# Mutations in an antibody Fv directed at a DUF2007 domain-containing protein

The target is a DUF2007 domain-containing protein from Flavobacteriaceae, or possibly one domain of it. The site spans β-strands and neighbouring helices and loops, mixing hydrophobic side chains with charged ones.

Target sequence: MKNNSDTLVTVLTASLIHEIHIAKALLANEGINSFIFDENITTTIGTAFVDGYKLKVNARDFDNAKQLLLDLNTDE

Starting Fv: VH: QVQLVQSGAEVKKPGASVKVSCKAFGYIFTRDYIHWVRQAPGQGLEWVGWILPRSGATNYAQKFQGRVTMTRDTSISTAYMELSRLRSDDTAVYYCARLNIFIDAFDIWGQGTMVTVSS VL: DIQMTQSPSSVSASVGDRVTIACRASESLGSDLNWYQQRPGKAPQLLIYAAFMLESGVPSRFSGSGSGTDFTLTINSLQPEDFATYYCQQSQGGIVTFGGGTKLEIK

The two are predicted to dock like this:
């Protein structure tokens, strides 16, 4: 193992796919590529309530991506 | 400071129920999952299930299906786990833990609640 | 469910030693594996997330590596406070599995 910066890491886990798509769009607007994962893509077709959706980014983008997503969830 | 504070130790007879509370401080209670994990004396960690406080949605380990109920009261930032029809092998420390959705890991744990089931 | 196998189940080592603990998953996890330390009588504490990311406040002598099914936790220059049990953990599909634990004994 040599270059962990190319490894995909989870920056958001959610139970609703639309939450993942919103986060993906936000990261794309900031130039950060991200990828949607779940363990059973073929078995999850047709349900919006599949647990364990994960949004992943390259490790080199993790800190920036996390900060961007956190800023949207600040407590008022 | 971010923390989870659990209710005190319980001693129960077989067949009874126990309800453990877990109060959250210092973060947005509705954002992250609360998981429950137990540990029998001298044993490893065993996942019981989770609740998402925002919606009240739950997922229970198959072993506990039908005996566990997880609830929450968002007005007081508190999660609950109730285990019914207790038996001696339910004797364990029960932990609540926050799954931080932005790192996908249990970054905050409660102090644990000892539940002893003895005849 | 994904099975998690830790090895060894226990290890005895001296202060200053390098210790490596292994975790194997029955299915690929990518990098979605976490490590926890549990000192006697205490709740577990997060050490490493995403296989190799060091949690804030964790000493740099701890490191994680691996991906897919095979993961390791390494402790460089073992200290007396590292006497604890170590657990790996995964959460694919919203179902959580812990490894069986590795008890580290220090003299």

The prefixes H: and L: mark the binder's heavy and light chains, and target residues have no prefix. Numbering is sequential along each chain. All structures and binding outcomes here are computational estimates, and none has been measured.

In the starting model, H:I101 forms a backbone-to-backbone hydrogen bond with T13, and H:F102 rests on L12, L69 and L70. Salt bridges join H:R54 to E19, H:D104 to K54, and L:D32 to K54 and K56. CDR-L2 covers V9, A59 and F62.

Design 1. H:T58K/L:M53L is predicted to be favorable for binding relative to the start. In CDR-L2, leucine keeps the methionine's contact with F62 but gives up V9. In CDR-H2, the lysine grazes V50, whereas the threonine had no stable partner. A branched aliphatic group plausibly suits the F62 ring, but neither mutation is isolated. Both are carried forward.

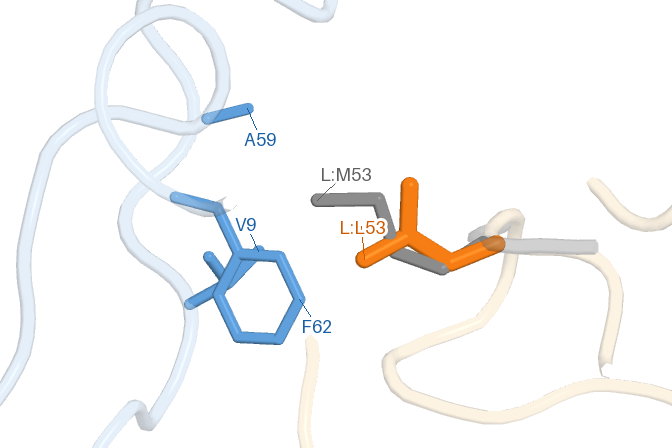
L:M53L is shown near V9, A59 and F62, with the old side chain gray, the new one orange and target residues blue. Only one of the repeated predictions is pictured each time, with dashes for its possible hydrogen bonds; the text counts only contacts that most of the models share.

Design 2. Introduced into the best design so far, H:R54V/H:N59H produces a predicted loss in binding. Valine cannot replace the salt bridge from H:R54 in CDR-H2 to E19, which is the likeliest cost. Neither residue at H:59 engages the target steadily, and nearby H:W50 loses contact with V50. The pair is dropped.

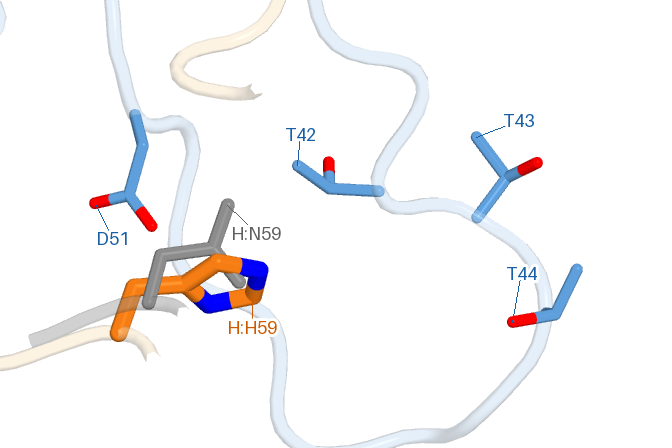
H:N59H is shown with T42, T43, T44 and D51.

Design 3. The computed affinity conferred by H:N100D/L:L53M trails that of the best design so far. The restored methionine still meets F62, and H:100 in CDR-H3 has no lasting contact before or after. H:W50 again parts from V50, but the contacts at the mutated positions do not explain the result. Design 1 is retained.

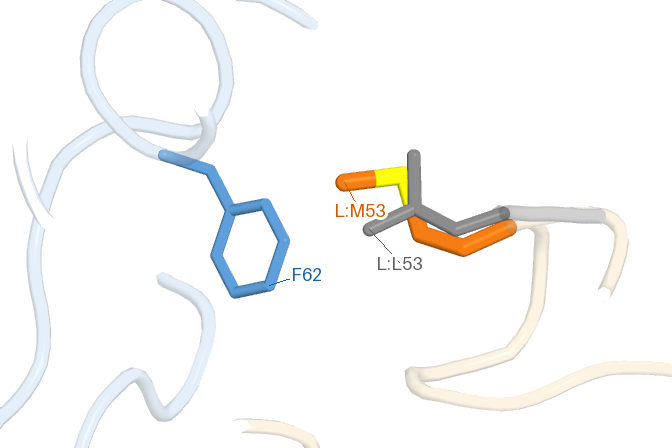
L:L53M is shown beside F62.

Design 4. H:I101Y/H:F102V is expected to give a far worse binder. These CDR-H3 residues originally cover L12 together, with H:I101 paired to the T13 backbone and H:F102 reaching K66, L69, L70 and N73. The variant cannot be placed reliably on the target, so its contacts are unknown. Enlarging one side chain while shrinking the next may spoil the fit between strand and helix. Neither is kept.

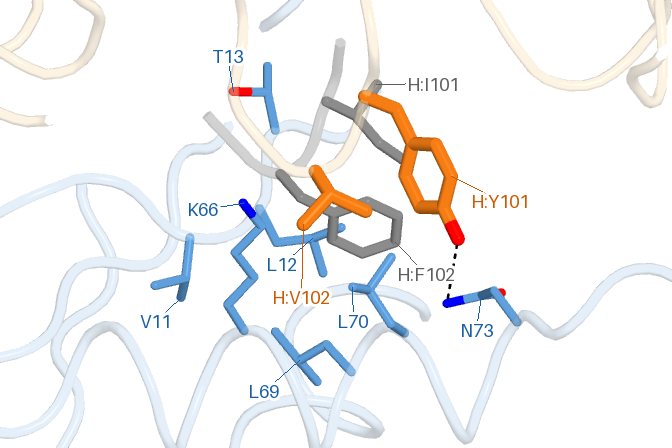
H:I101Y/H:F102V is shown with L12, T13, K66, L69, L70 and N73.

Design 5. With L:Y49F/L:F52L, modelled binding goes down. Framework position L:49 still lies against F62 without its hydroxyl. In CDR-L2, leucine keeps N4 and T7 but loses V9 and A59, suggesting that the ring is needed to span this patch. Elsewhere, H:I103 gains contact with K66, while H:Y33 loses its hydrogen bond to the S15 backbone and L:Q92 leaves E39. The pair is discarded.

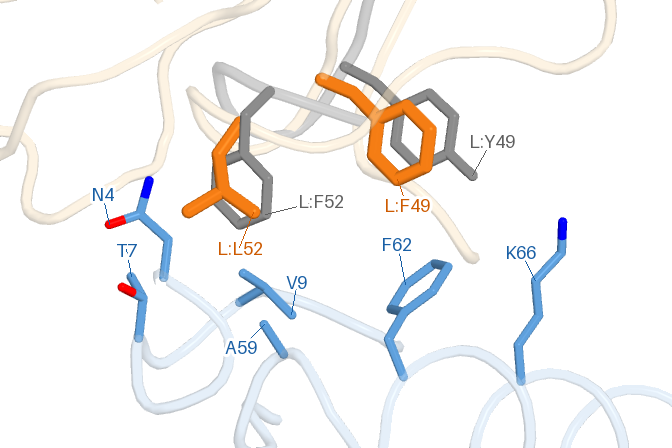
L:Y49F/L:F52L is shown with N4, T7, V9, A59, F62 and K66.

Design 6. H:A57Y/L:D32H is predicted to be strongly unfavorable for binding. H:A57 has no steady partner, whereas L:D32 in CDR-L1 hydrogen-bonds to T10 and pairs with K54 and K56, despite the like charge of E39 nearby. No dependable complex emerges for the variant. A mostly neutral histidine probably serves the lysines poorly, although the tyrosine's bulk may also matter. Design 1 stands.

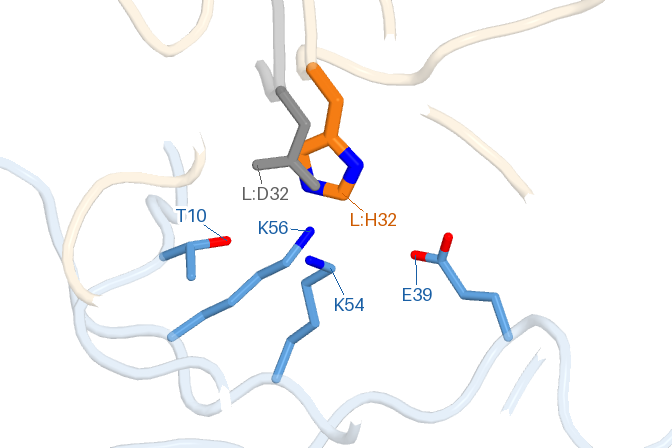
L:D32H is shown with T10, E39, K54 and K56.

Design 7. Added to the best design so far, H:W50I/H:A57Q produces a computed gain in binding. In CDR-H2, isoleucine keeps the tryptophan's contact with V50, and glutamine brushes S15 and V50, which alanine did not. H:Y33 also settles against D51, and H:D104 gains a hydrogen bond to T13. The smaller residue at H:50 may let neighbouring loops seat better, though the two contributions are not separated. Both mutations are carried forward.

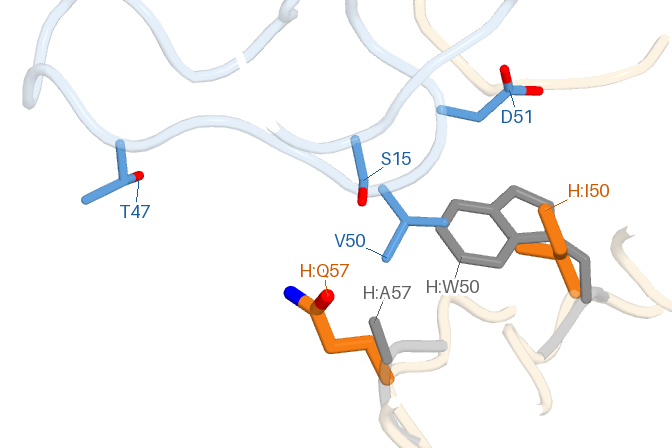
H:W50I/H:A57Q is shown with S15, T47, V50 and D51.

Design 8. The predicted affinity with L:D32Y/L:F52T falls far below that of design 7. The pair removes both the carboxylate facing K54 and K56 and the ring covering N4, T7, V9 and A59. Either loss could be responsible, and the variant's placement is too uncertain to assign new contacts. It is set aside.

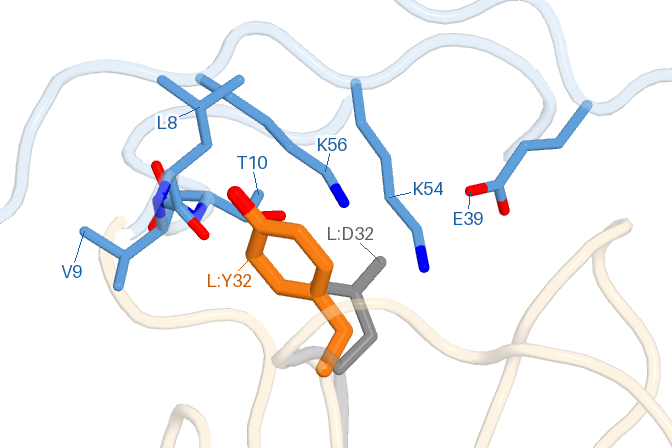
L:D32Y, laid onto the earlier design's pose, is shown with T10, E39, K54 and K56.

Design 9. H:N59L/L:D32K is expected to give a much weaker binder. Beforehand, H:N59 in CDR-H2 touches F49 and L:D32 bridges K54 and K56; afterwards, no trustworthy binding mode is found. Lysine would put a positive charge beside the target's lysines. Since the histidine and tyrosine variants also fare badly, loss of the aspartate is a plausible common cause, although each comes with another mutation. Design 7 is retained.

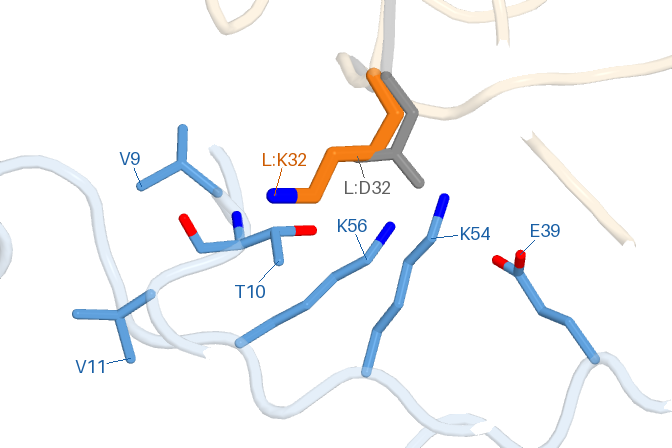
L:D32K, superposed on the earlier design's pose, is shown with T10, E39, K54 and K56.

Design 10. When H:F102V/L:Q92N is made, predicted binding drops sharply. Valine touches V11, K66 and L70 but loses the ring's contacts with L12, L69 and N73, probably leaving this hydrophobic patch underfilled. In CDR-L3, the shorter amide still skims E39 but no longer K54. New contacts from H:I28 to T74, H:R31 to N73 and H:I103 to K66 do not compensate, and H:Y33 leaves D51. Neither mutation is kept.

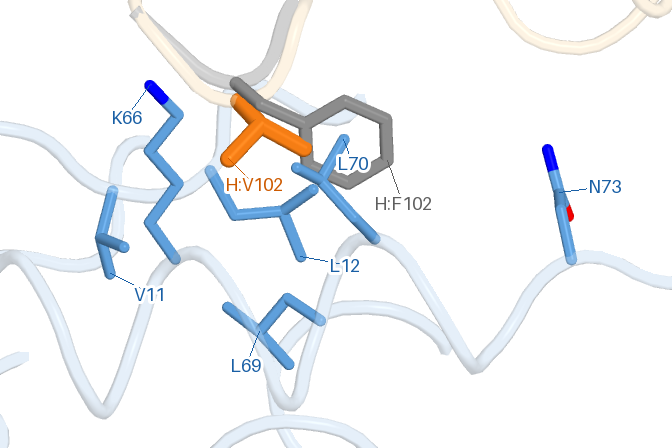
H:F102V is shown with V11, L12, K66, L69, L70 and N73.

Design 11. H:L52Y/L:F52H is computed to be highly unfavorable for binding. In CDR-H2, tyrosine meets S15 where leucine met V50. In CDR-L2, the smaller, more polar histidine only grazes V9 and A59 and loses N4 and T7. Hydrogen bonds from H:D104 to T13 and from L:S31 to the L8 backbone also disappear. Poorer nonpolar contact at either position could contribute, even though H:Y33 and H:Q57 close in on V50. The pair is dropped.

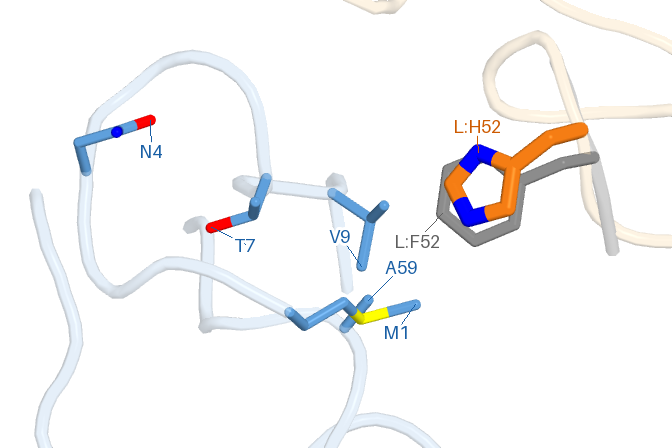
L:F52H is shown with M1, N4, T7, V9 and A59.

Design 12. Placed in the best design so far, H:F102W/L:I95W produces a large predicted loss in binding. At H:102, tryptophan retains L12, L69, L70 and N73 but not K66. In CDR-L3, the isoleucine's contact with I41 gives way to a glancing one with T42. The H:Y33 bond to S15 and the H:D104 bond to T13 are lost, suggesting that added bulk disturbs the surrounding fit. Design 7 stands.

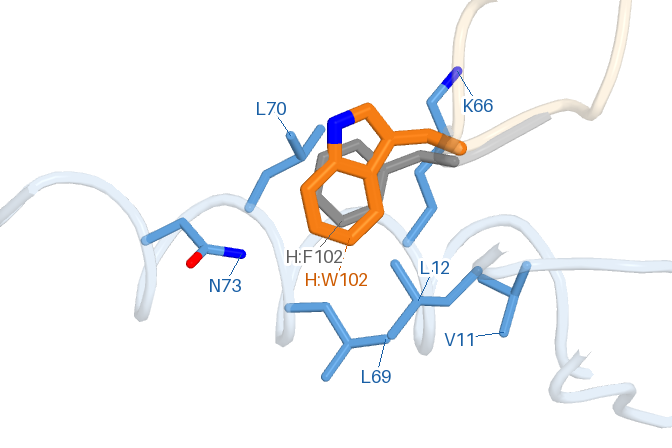
H:F102W is shown with V11, L12, K66, L69, L70 and N73.

Design 13. The modelled affinity conferred by H:Q57L/H:D104Q trails that of design 7 by a wide margin. Glutamine at H:104 in CDR-H3 lies against T10 and K54 but lacks the aspartate's salt bridge to K54 and hydrogen bond to T13. Leucine at H:57 keeps only a faint contact with V50, and H:Y33 loses its bond to S15. These polar losses may together account for the decline. The pair is discarded.

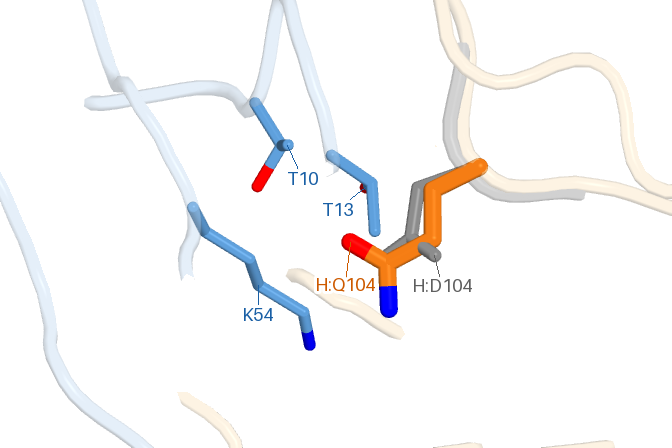
H:D104Q is shown with T10, T13 and K54.

Design 14. H:Y33H/H:D104N is expected to give a better binder than design 7. In CDR-H1, histidine stays against D51 and hydrogen-bonds to it, replacing the tyrosine's bonds to the T13 and S15 backbone. Asparagine contacts T10 and K54 and preserves the hydrogen bond to T13, although K54 loses its salt bridges to both H:104 and L:D32. Comparison with design 13 suggests that length matters more than charge at H:104, but the accompanying mutations differ. Both changes are carried forward.

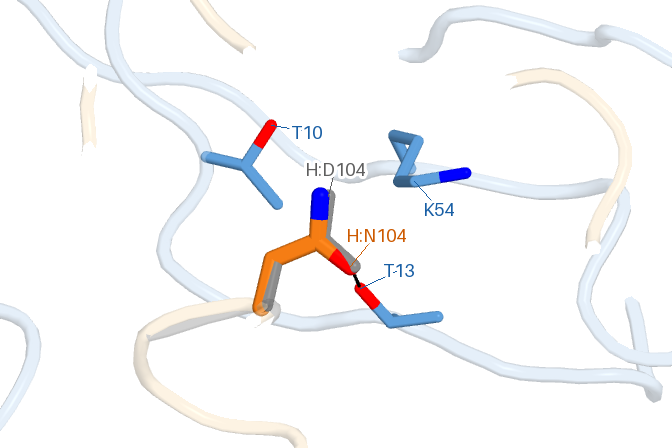
H:D104N is shown with T10, T13 and K54.

Design 15. With L:F52L/L:L53Y, computed binding falls steeply. Leucine at L:52 holds none of the ring's contacts, while tyrosine at L:53 extends from F62 to D63. The Fv shifts, gaining CDR-L1 contacts with D6, L8 and V9 but loosening H:H33 from D51, H:F102 from K66 and H:N104 from T13. The altered CDR-L2 may thus pull the heavy chain out of register. Design 14 is retained.

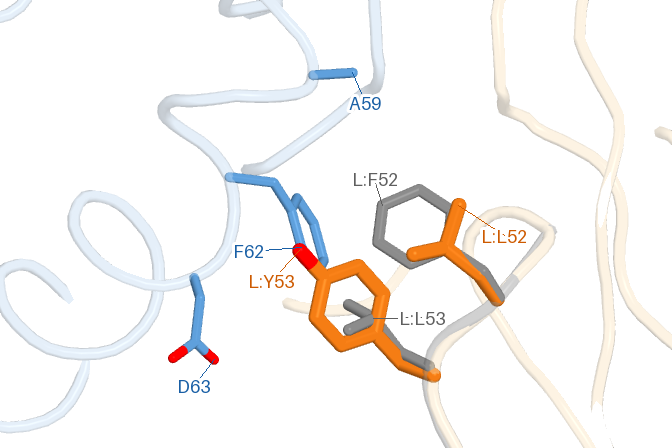
L:F52L/L:L53Y is shown with A59, F62 and D63, with the old binder laid onto the new pose.

Design 16. H:F102Y/H:I103Y is predicted to be markedly unfavorable for binding. Tyrosine at H:102 keeps the phenylalanine's partners and adds a hydrogen bond to N73. At H:103, light contacts with T10, F62 and K66 give way to firmer ones with F62 and K66, including a hydrogen bond to the lysine. L:D32 regains its bridge to K54 as H:N104 leaves that residue. The contacts do not explain so large a loss, though burying hydroxyl groups may be costly. Neither mutation is kept.

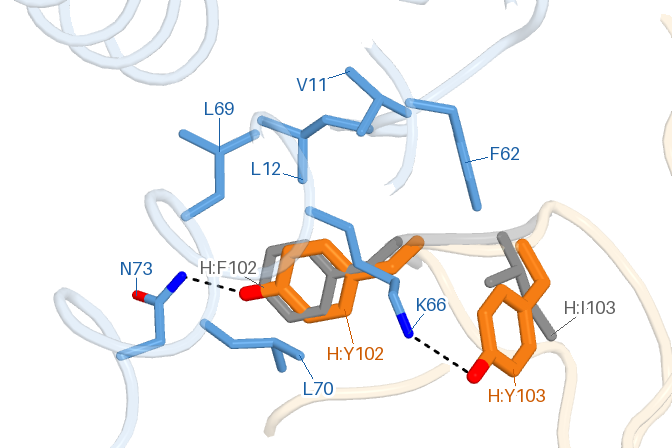
H:F102Y/H:I103Y is shown with L12, F62, K66, L69, L70 and N73.

The best design overall is design 14, which carries H:Y33H/H:W50I/H:A57Q/H:T58K/H:D104N/L:M53L. It is predicted to bind far better than the starting Fv, and its interface is modelled with confidence.

Final Fv: VH: QVQLVQSGAEVKKPGASVKVSCKAFGYIFTRDHIHWVRQAPGQGLEWVGIILPRSGQKNYAQKFQGRVTMTRDTSISTAYMELSRLRSDDTAVYYCARLNIFINAFDIWGQGTMVTVSS VL: DIQMTQSPSSVSASVGDRVTIACRASESLGSDLNWYQQRPGKAPQLLIYAAFLLESGVPSRFSGSGSGTDFTLTINSLQPEDFATYYCQQSQGGIVTFGGGTKLEIK

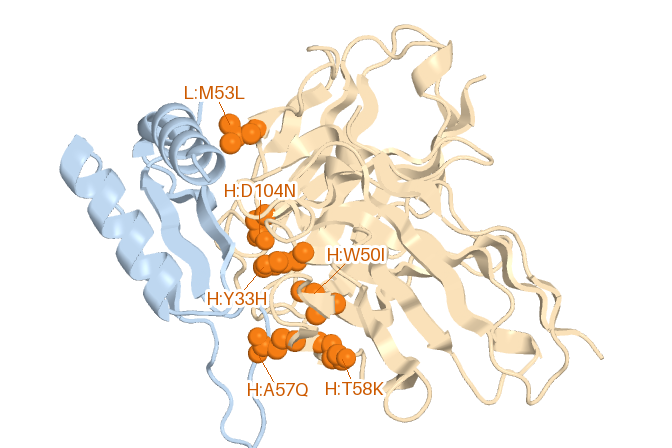
The whole final complex is shown with the target pale blue, the binder pale orange and side chains that differ from the start as orange spheres.

For this target, the predictions favor phenylalanine at H:102 against L12 and the helix bearing L69 and L70, phenylalanine at L:52 across N4, T7, V9 and A59, and aspartate at L:32 facing T10 and K56. Around these, they favor keeping H:I101 paired with the T13 backbone and H:R54 with E19. The preferred supporting residues are a short polar side chain at H:104 that bonds to T13, histidine at H:33 beside D51, and aliphatic groups at H:50 and H:52 against V50 and at L:53 against F62.

The predictions disfavor smaller, larger or more polar replacements for H:F102, smaller or more polar ones for L:F52, aromatic or basic residues at L:32, and the longer glutamine at H:104. Because the mutations come in pairs, these preferences are inferences, firmest where several substitutions at one position agree.